Designing a nanobody against an archaeal KaiC-like protein

The target is a KaiC-like domain-containing protein from a Desulfurococcaceae archaeon, possibly just one domain of it: MRVISDLRELMEVVYGRDVVLVVISRTGVPEARVLQKTLRRIEEKSRGLVTTVMFLSEELKNDTVTISLFFKGVEVVRQDGIFGNEKKDYEALKWTISSVLNSRGVETPF

The starting binder is a 114-residue nanobody: QVQLVESGGGLVQVGGSLRLSCVVSGSSFEFYTVGWYRQAPGKRREMVADINILGQPNYAGSVKGRFTISRDNAKKTSYLQMNNVKPEDTGVYYCRLYGAGDYWGQGTQVTVSS

Predicted structure:
């Protein structure tokens, strides 16, 4: 899991890796803390297929998070909010990632 | 405070062109998807286009090929270039920031006349 606050650095990751899961949030949001654990598990269980990023700003004023999945540099999923439960959030994201990758001919190691 | 101010609306003839602008203040503009929505008289507000944090656009089918959305993060501004406008493009056009927040502008009127 990478923590990034600079857009140029985010672009380098998204365009440099095949599968990138990005969480956009204000620092210190409870949902973001739940997602940190979830992202680490996704990256581990995907055996490095999925790169995970926390894209954080102190200037954001809302506690809601956004999740974007990028495939080969293109945003293919955008989701606002989460369940707020580590197990539910992991299973939902795993299903979403697997669904998207399978539809594009990529097998997932989940 | 996050504020969105649309401008550039007005009267335009069928087949003409118009450029809308949305200037944003009070936020980290680059962390949001920017959307343009419109509402015609008697209809629901509908998405016209959006552009994500990486500058990748999406369009409603009814405007694809005629409208172009862009963003300038340095100016905290989004543009909607409307070309070859049709009577059905008449309505109030709203700018929206969404993602880690949800904010709307007050709208700018576009009227397409023959």
């Amino acid at each position: 899991m990478r923590v990034i606050s600079d857009l140029r650095e985010l672009m380098e990751v998204v365009y440099g890796r095949d599968v990138v899961l990005v969480v956009i949030s204000r620092t210190g949001v409870p949902e973001a803390r739940v997602l940190q654990k979830t992202l680490r598990r996704i990256e581990e269980k995907s055996r490095g297929l999925v790169t995970t990023v926390m894209f954080l700003s102190e200037e954001l004023k809302n506690d809601t998070v956004t999740i974007s999945l990028f495939f080969k540099g293109v945003e293919v999923v955008r989701q606002d909010g989460i369940f707020g439960n580590e197990k539910k959030d992991y299973e939902a994201l795993k299903w979403t990632i697997s669904s998207v990758l399978n539809s594009r001919g990529v097998e997932t190691p989940f | 405070q996050v504020q969105l101010v649309e401008s550039g609306g007005g009267l335009v003839q069928v087949g003409g062109s118009l450029r809308l602008s949305c200037v944003v203040s009070g936020s980290s503009f680059e962390f949001y998807t920017v959307g343009w929505y419109r509402q015609a008289p008697g209809k629901r507000r509908e998405m016209v286009a959006d552009i994500n944090i990486l500058g990748q656009p999406n369009y409603a089918g009814s405007v694809k090929g005629r409208f172009t959305i862009s963003r300038d993060n340095a100016k905290k501004t989004s543009y909607l270039q409307m070309n070859n406008v049709k009577p059905e493009d008449t309505g109030v056009y709203y700018c929206r920031l969404y993602g880690a927040g949800d904010y709307w502008g007050q709208g700018t009127q576009v009227t397409v006349s023959s």

The site spans the target's helical residues Leu7 to Tyr15, strands bearing Ile24, Phe55, Thr66, Ser68, Glu75 and Arg78, and a loop around Leu60. The nanobody meets it with its three binding loops, CDR1, CDR2 and CDR3. Numbering runs sequentially along each chain, without an antibody scheme, and every replacement is in the binder. All structures and binding effects here are computed, not measured.

1. Problem: Gln56 in the binder's CDR2 hydrogen-bonds to the target's Tyr15 and to the backbone of its Gly73 and Glu75. What happens to binding when the binder carries p.Gln56Asp? Solution: Binding probably deteriorates sharply, and the complex cannot be modelled reliably. Aspartate is shorter, negative and unable to donate hydrogen bonds, so it likely cannot stand in for the glutamine amide. The starting design stays.

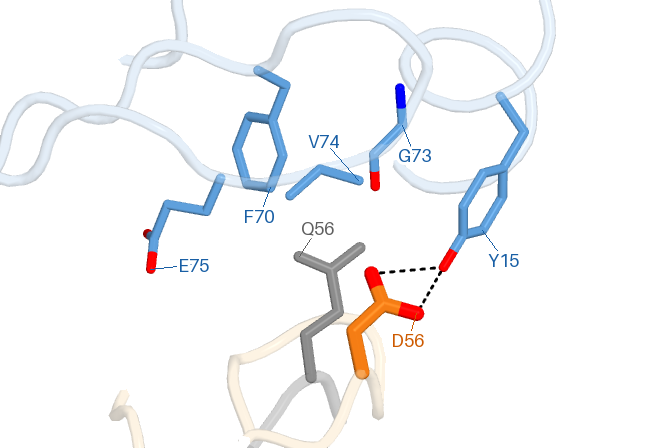
The site of p.Gln56Asp with target Tyr15, Gly73 and Glu75; close-ups show the old side chain in gray, the new one in orange and target residues in blue. The close-ups each come from a single predicted structure, whose polar contacts are dashed; some don't hold up in repeat predictions, and the text doesn't count them.

2. Problem: Phe31 in CDR1 lies against the target's Ile24, Phe55, Leu56, Ser57 and Leu60. Were the binder to carry p.Phe31Gly, how would it fare against the starting design? Solution: Likely far worse, with no dependable binding position. Glycine has no side chain to cover this largely hydrophobic patch, so the replacement presumably removes a central anchor. Phe31 is kept.

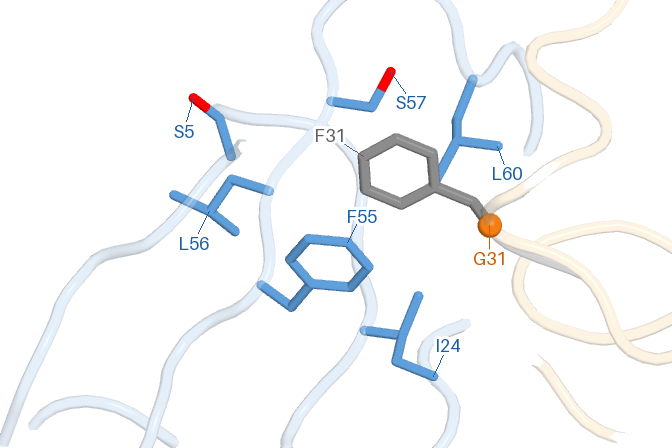
The p.Phe31Gly variant laid onto the earlier design's pose, with target Ile24, Phe55 and Leu60.

3. Problem: Gly99 in CDR3 makes a backbone hydrogen bond to the target's Thr66. Would p.Gly99Trp be expected to raise or lower binding? Solution: Lower it, most likely, and by a lot. No trustworthy arrangement of the two proteins emerges. The loop, as it sits in this design, may be unable to take a large ring while holding its backbone against Thr66. The replacement is dropped.

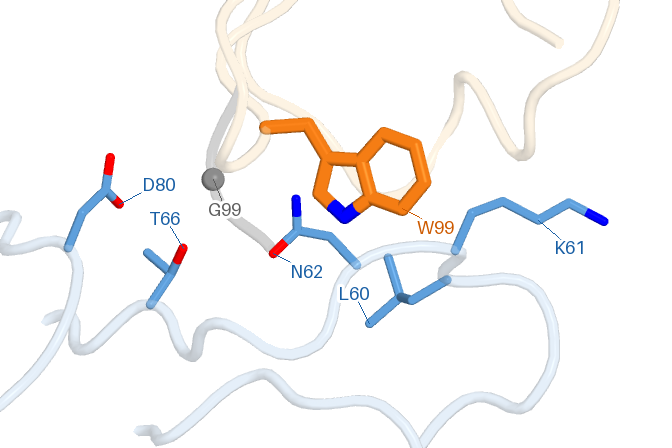
The site of p.Gly99Trp, with target Leu60, Asn62, Thr66 and Asp80.

4. Problem: Gly99 still offers only its backbone to the target's Thr66. How would p.Gly99Phe change the binder's engagement with the target? Solution: It is predicted to weaken engagement greatly, again leaving the placement uncertain. Phenylalanine is smaller than tryptophan, but its rigid ring may be just as awkward in these surroundings. The starting design remains the best so far.

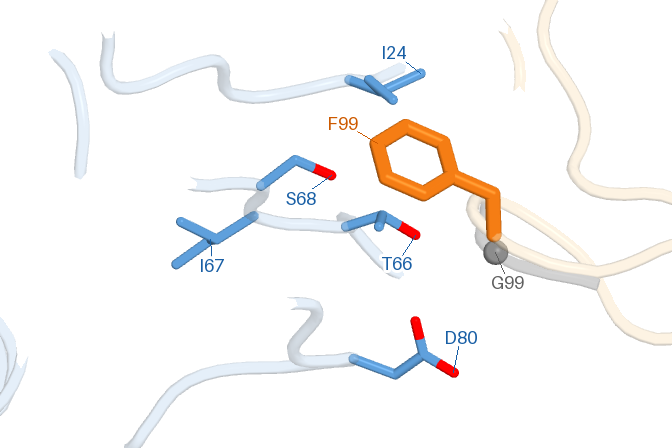
The p.Gly99Phe variant laid onto the earlier design's pose, with target Ile24, Thr66, Ser68 and Asp80.

5. Problem: Gly26 in CDR1 has no lasting contact with the target. How is binding affected by p.Gly26Asp? Solution: Positively, according to the prediction. Asp26 only grazes the target's Lys61. Meanwhile the binder's Ser28 and Ala100 settle against target Leu60, and Ser28 gives up a hydrogen bond to target Glu59. Attraction between opposite charges may help, as may a slight reseating of the loops, although so light a touch does not fully explain the gain. Asp26 is carried forward.

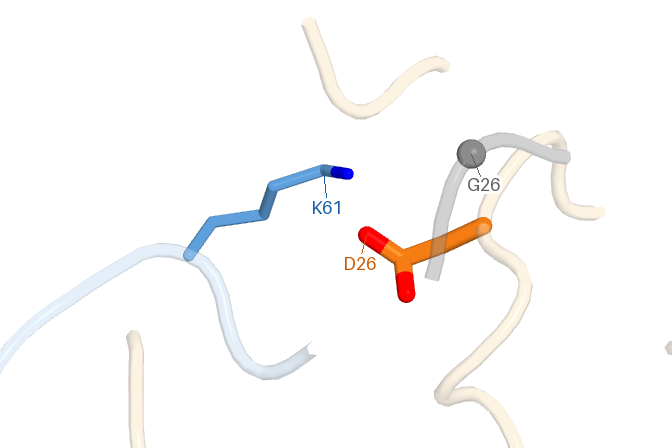
The site of p.Gly26Asp, with target Lys61.

6. Problem: With Asp26 in place, the binder's Gly99 keeps its backbone hydrogen bond to target Thr66. What happens to binding with p.Gly99Met? Solution: It probably deteriorates severely, and the model settles on no convincing complex. Methionine is flexible, so ring rigidity alone cannot account for the results here. This version of the interface may offer a side chain at position 99 little support. The best design so far is unchanged.

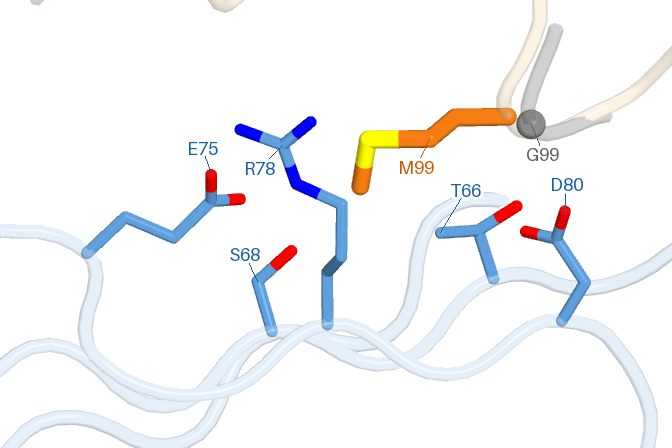
The site of p.Gly99Met, with target Thr66, Ser68, Glu75, Arg78 and Asp80.

7. Problem: Ser27 in CDR1 hydrogen-bonds to the target's Glu59. Were the binder to carry p.Ser27Lys, how would it compare with the best design so far? Solution: Likely on par with it. Lys27 rests against Glu59 but forms no salt bridge, and the hydrogen bond is gone. One modest contact seems to substitute for another, so opposite charges alone do not promise a gain. Ser27 stays.

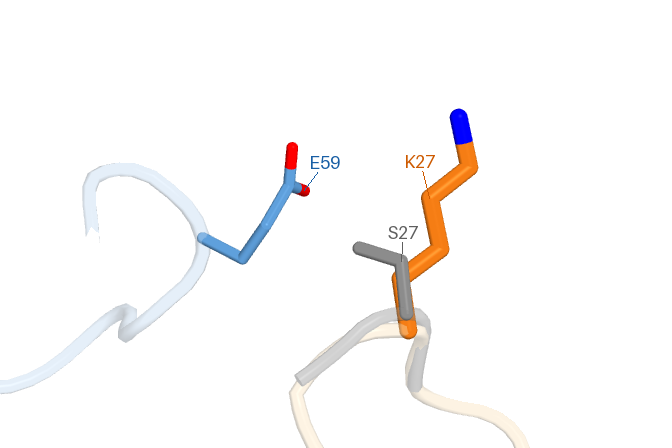
The site of p.Ser27Lys, with target Glu59.

8. Problem: Ser28 in CDR1 nestles against the target's Leu60 and hydrogen-bonds to its backbone. Would p.Ser28Asn be expected to raise or lower binding? Solution: Lower it steeply, most likely, and the binder can no longer be placed with assurance. Asparagine can also make hydrogen bonds, but it is larger, and this close approach to the target's backbone may leave room only for a small hydroxyl side chain. Ser28 is retained.

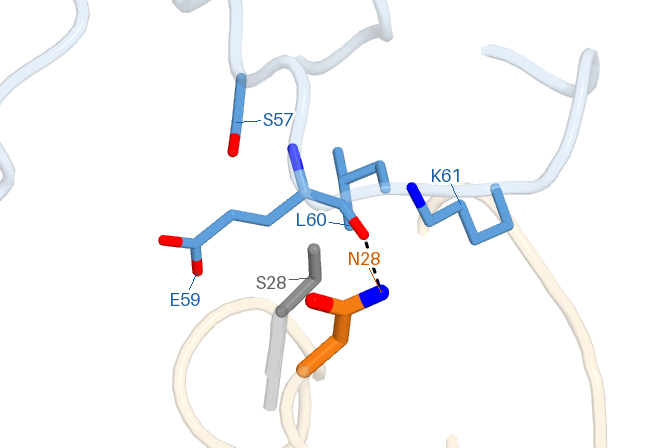
The site of p.Ser28Asn, with target Ser57, Glu59, Leu60 and Lys61.

9. Problem: Ile53 in CDR2 sits against the target's Ile24 and Phe55. How would p.Ile53Tyr change engagement? Solution: It weakens the modelled engagement drastically, leaving no credible docking. A long, flat ring probably fits poorly where the compact, branched isoleucine sits, right beside the patch held by the binder's Phe31. The variant is set aside.

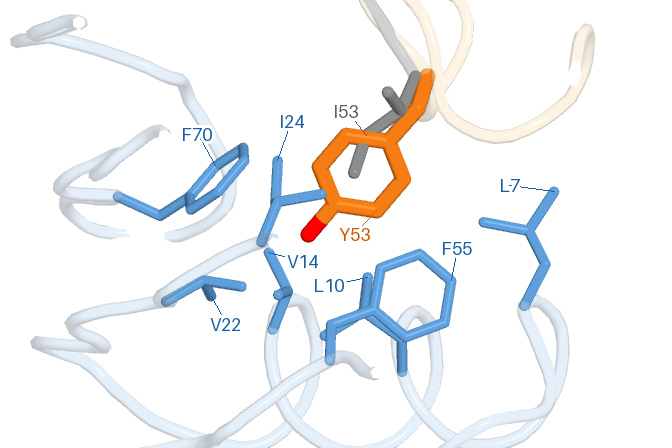
The p.Ile53Tyr variant laid onto the earlier design's pose, with target Leu7, Leu10, Ile24, Phe55 and Phe70.

10. Problem: The binder's Ser28 touches target Leu60 and bonds to its backbone. How is binding affected by p.Ser28Asp? Solution: Very negatively, the prediction suggests, with the binding position unresolved. Like asparagine, aspartate may simply be too big, and its charge near the target's Glu59 could add repulsion. Serine stays.

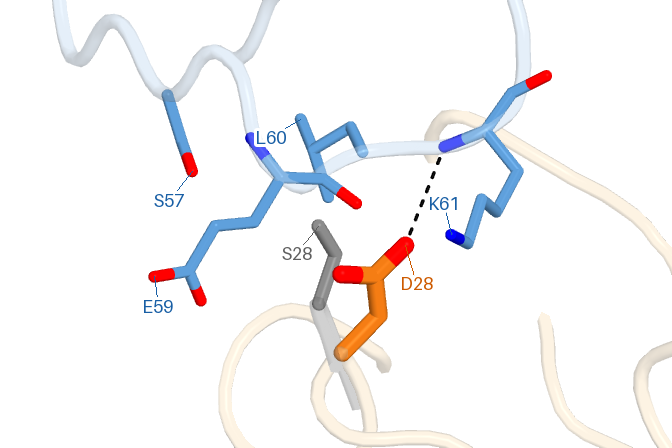
The site of p.Ser28Asp, with target Ser57, Glu59, Leu60 and Lys61.

11. Problem: The binder's Ile53 makes hydrophobic contact with target Ile24 and Phe55. What happens to binding with p.Ile53Phe? Solution: It probably deteriorates a great deal, and no reliable complex results. Phenylalanine lacks tyrosine's hydroxyl yet also fares badly, which points to the ring's size and shape as the likely trouble. Ile53 is kept.

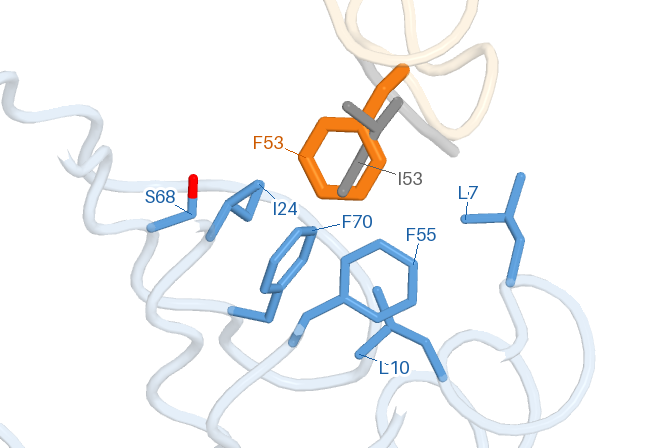
The site of p.Ile53Phe, with target Leu7, Leu10, Ile24, Phe55 and Phe70.

12. Problem: Thr33 in CDR1 leans on the target's Arg78. Were the binder to carry p.Thr33Tyr, how would it fare relative to the best design so far? Solution: Likely better. Tyr33 lies against the target's Thr66, Glu75 and Arg78 and hydrogen-bonds to its Ser68 and Glu75, while the binder's Ala100 loses a backbone bond to Thr66. Tyrosine seems to suit these polar strands because its ring covers surface while its hydroxyl reaches partners too distant for threonine. Tyr33 joins Asp26 in the best design so far.

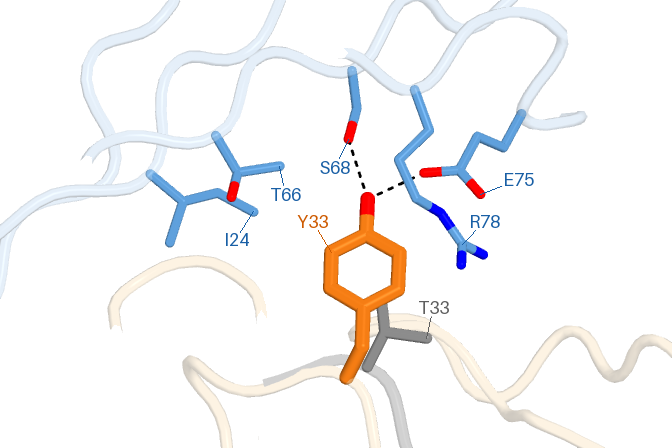
The site of p.Thr33Tyr, with target Thr66, Ser68, Glu75 and Arg78.

13. Problem: In the design with Asp26 and Tyr33, the backbone of Gly99 hydrogen-bonds to the target's Thr64 and Thr66. Would p.Gly99Met be expected to raise or lower binding here? Solution: Raise it, most likely. Met99 keeps the bond to Thr66, though not to Thr64, and lays its side chain along target Thr66, Arg78 and Gln79. The binder's Ser28 gains a bond to the backbone of target Leu60, while Tyr33 draws away from Thr66. Only Tyr33 distinguishes this variant from variant 6, so the effect of methionine depends on it. Perhaps the tyrosine steadies the interface or helps form a surface for the flexible chain to rest on. Met99 is carried forward.

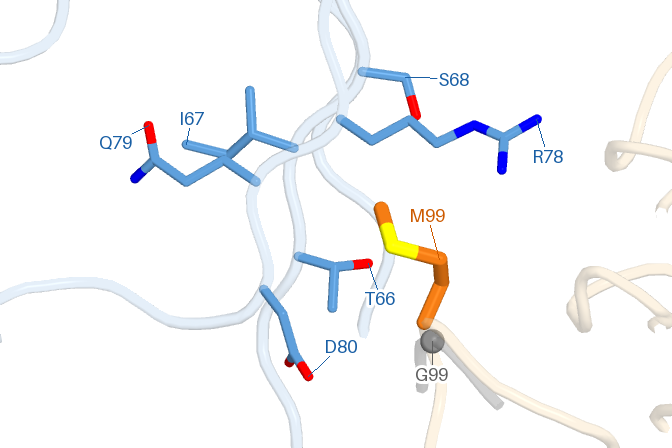
The site of p.Gly99Met, with target Thr66, Arg78, Gln79 and Asp80.

14. Problem: The binder's Gln56 still hydrogen-bonds to target Tyr15 and the backbone of Gly73 and Glu75. How would p.Gln56Val change engagement? Solution: It is expected to weaken engagement substantially. Val56 merely brushes Tyr15, the hydrogen bonds vanish, and the binder's Phe31 loses touch with target Ile24. Taken with the aspartate result, this suggests that the position needs glutamine's reach and amide group. Gln56 stays.

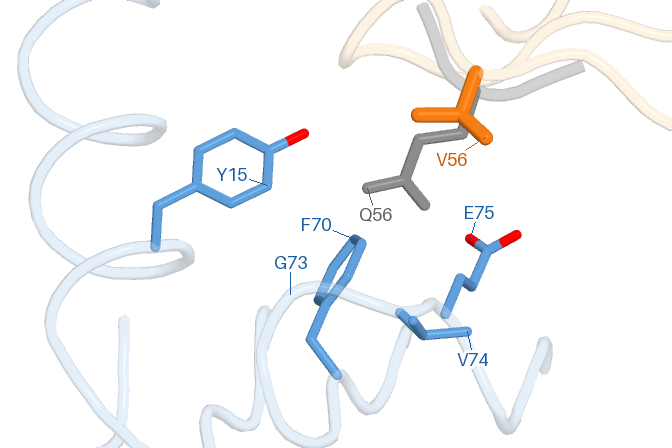
The site of p.Gln56Val, with target Tyr15, Gly73 and Glu75.

15. Problem: The binder's Ser28 now hydrogen-bonds to target Ser57 as well as to the backbone of Leu60, against which it rests. How is binding affected by p.Ser28His? Solution: Negatively, and by a wide predicted margin. The binder adopts another pose, with His28 against the target's Trp95, outside the original site. As with asparagine and aspartate, the likely cause is a side chain too large for serine's niche. The variant is discarded.

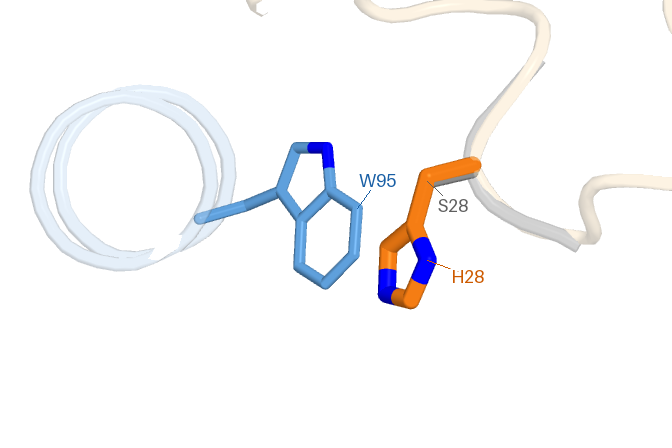
The site of p.His28's replacement of serine, with target Trp95 and the old binder laid onto the new pose.

16. Problem: Gly101 in CDR3 has only glancing contact with the target's Asn62 and Thr64. What happens to binding with p.Gly101Phe? Solution: It probably deteriorates heavily. Phe101 and the binder's Met99 meet target Asn62, Ala100 meets target Thr64, and Tyr33 reaches target Ile24. However, Met99 loses its backbone bond to Thr66 and its contact with Arg78, and the binder's Leu54 parts from target Tyr15. The ring seems to push CDR3 out of place, trading useful contacts for poorer ones. Gly101 is retained.

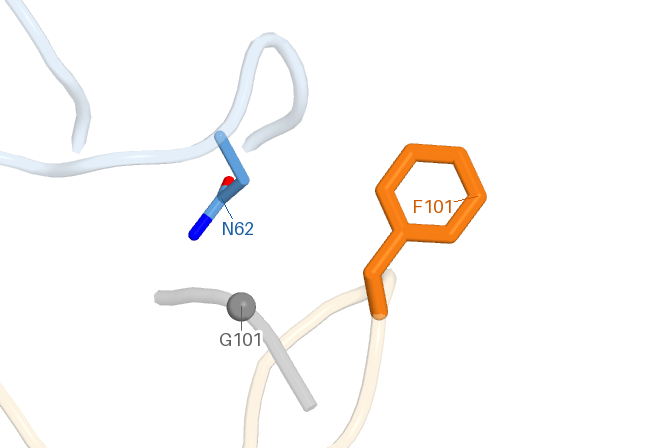
The site of p.Gly101Phe, with target Asn62 and the old binder laid onto the new pose.

17. Problem: The binder's Tyr33 hydrogen-bonds to target Ser68 and Glu75 and lies along Glu75 and Arg78. Were the binder to carry p.Tyr33Gln, how would it compare with the best design so far? Solution: Likely much worse, with no well-defined complex. Glutamine is polar but lacks the ring and its reach. Losing tyrosine may also leave Met99 unsupported, as it appears to be alongside Thr33 in variant 6. Tyr33 stays.

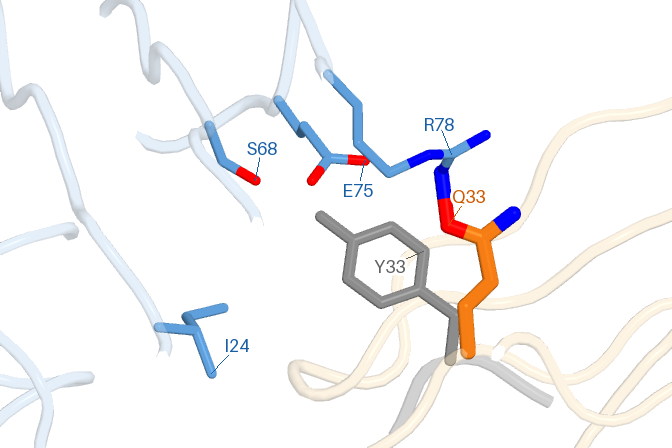
The site of p.Tyr33Gln, with target Ile24, Ser68, Glu75 and Arg78.

The best design overall is variant 13, carrying p.Gly26Asp, p.Thr33Tyr and p.Gly99Met. It is predicted to bind far better than the starting design, and its interface is modelled with confidence.

Its sequence is: QVQLVESGGGLVQVGGSLRLSCVVSDSSFEFYYVGWYRQAPGKRREMVADINILGQPNYAGSVKGRFTISRDNAKKTSYLQMNNVKPEDTGVYYCRLYMAGDYWGQGTQVTVSS

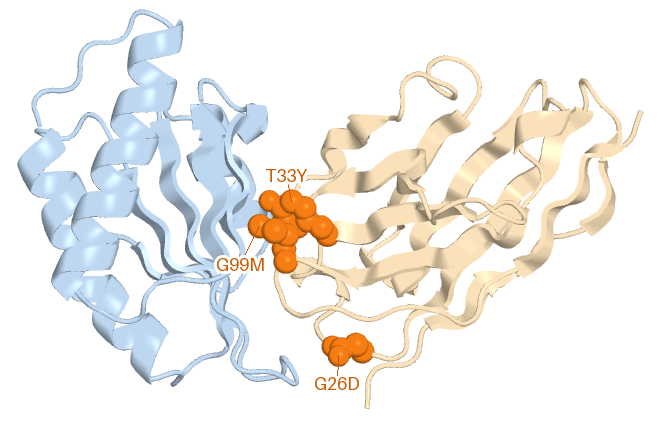
The whole final complex, with the target in pale blue, the binder in pale orange and the side chains that differ from the start as orange spheres.

The predictions favor a binder that covers the target's hydrophobic patch around Ile24, Phe55 and Leu60 with an aromatic Phe31 and a compact Ile53. Two untested binder residues add to the modelled interface: Leu54 against the target's Leu10, Val14, Tyr15 and Phe70, and Asp50 in a salt bridge with its Arg78.

Around that core, the predictions favor a small Ser28 next to target Ser57 and Leu60, and the long amide of Gln56 toward target Tyr15 and the backbone of Gly73 and Glu75. Tyr33 suits the target's Ser68, Glu75 and Arg78, and with it in place, a flexible Met99 suits Thr66, Arg78 and Gln79. At the rim, Asp26 is preferred near target Lys61, while position 27 accepts serine or lysine.

They disfavor stripping the ring from position 31, enlarging Ser28, putting aromatics at 53 or phenylalanine at 101, and shortening Gln56. They also disfavor a large side chain at 99 without Tyr33, with aromatics at 99 untested in its presence.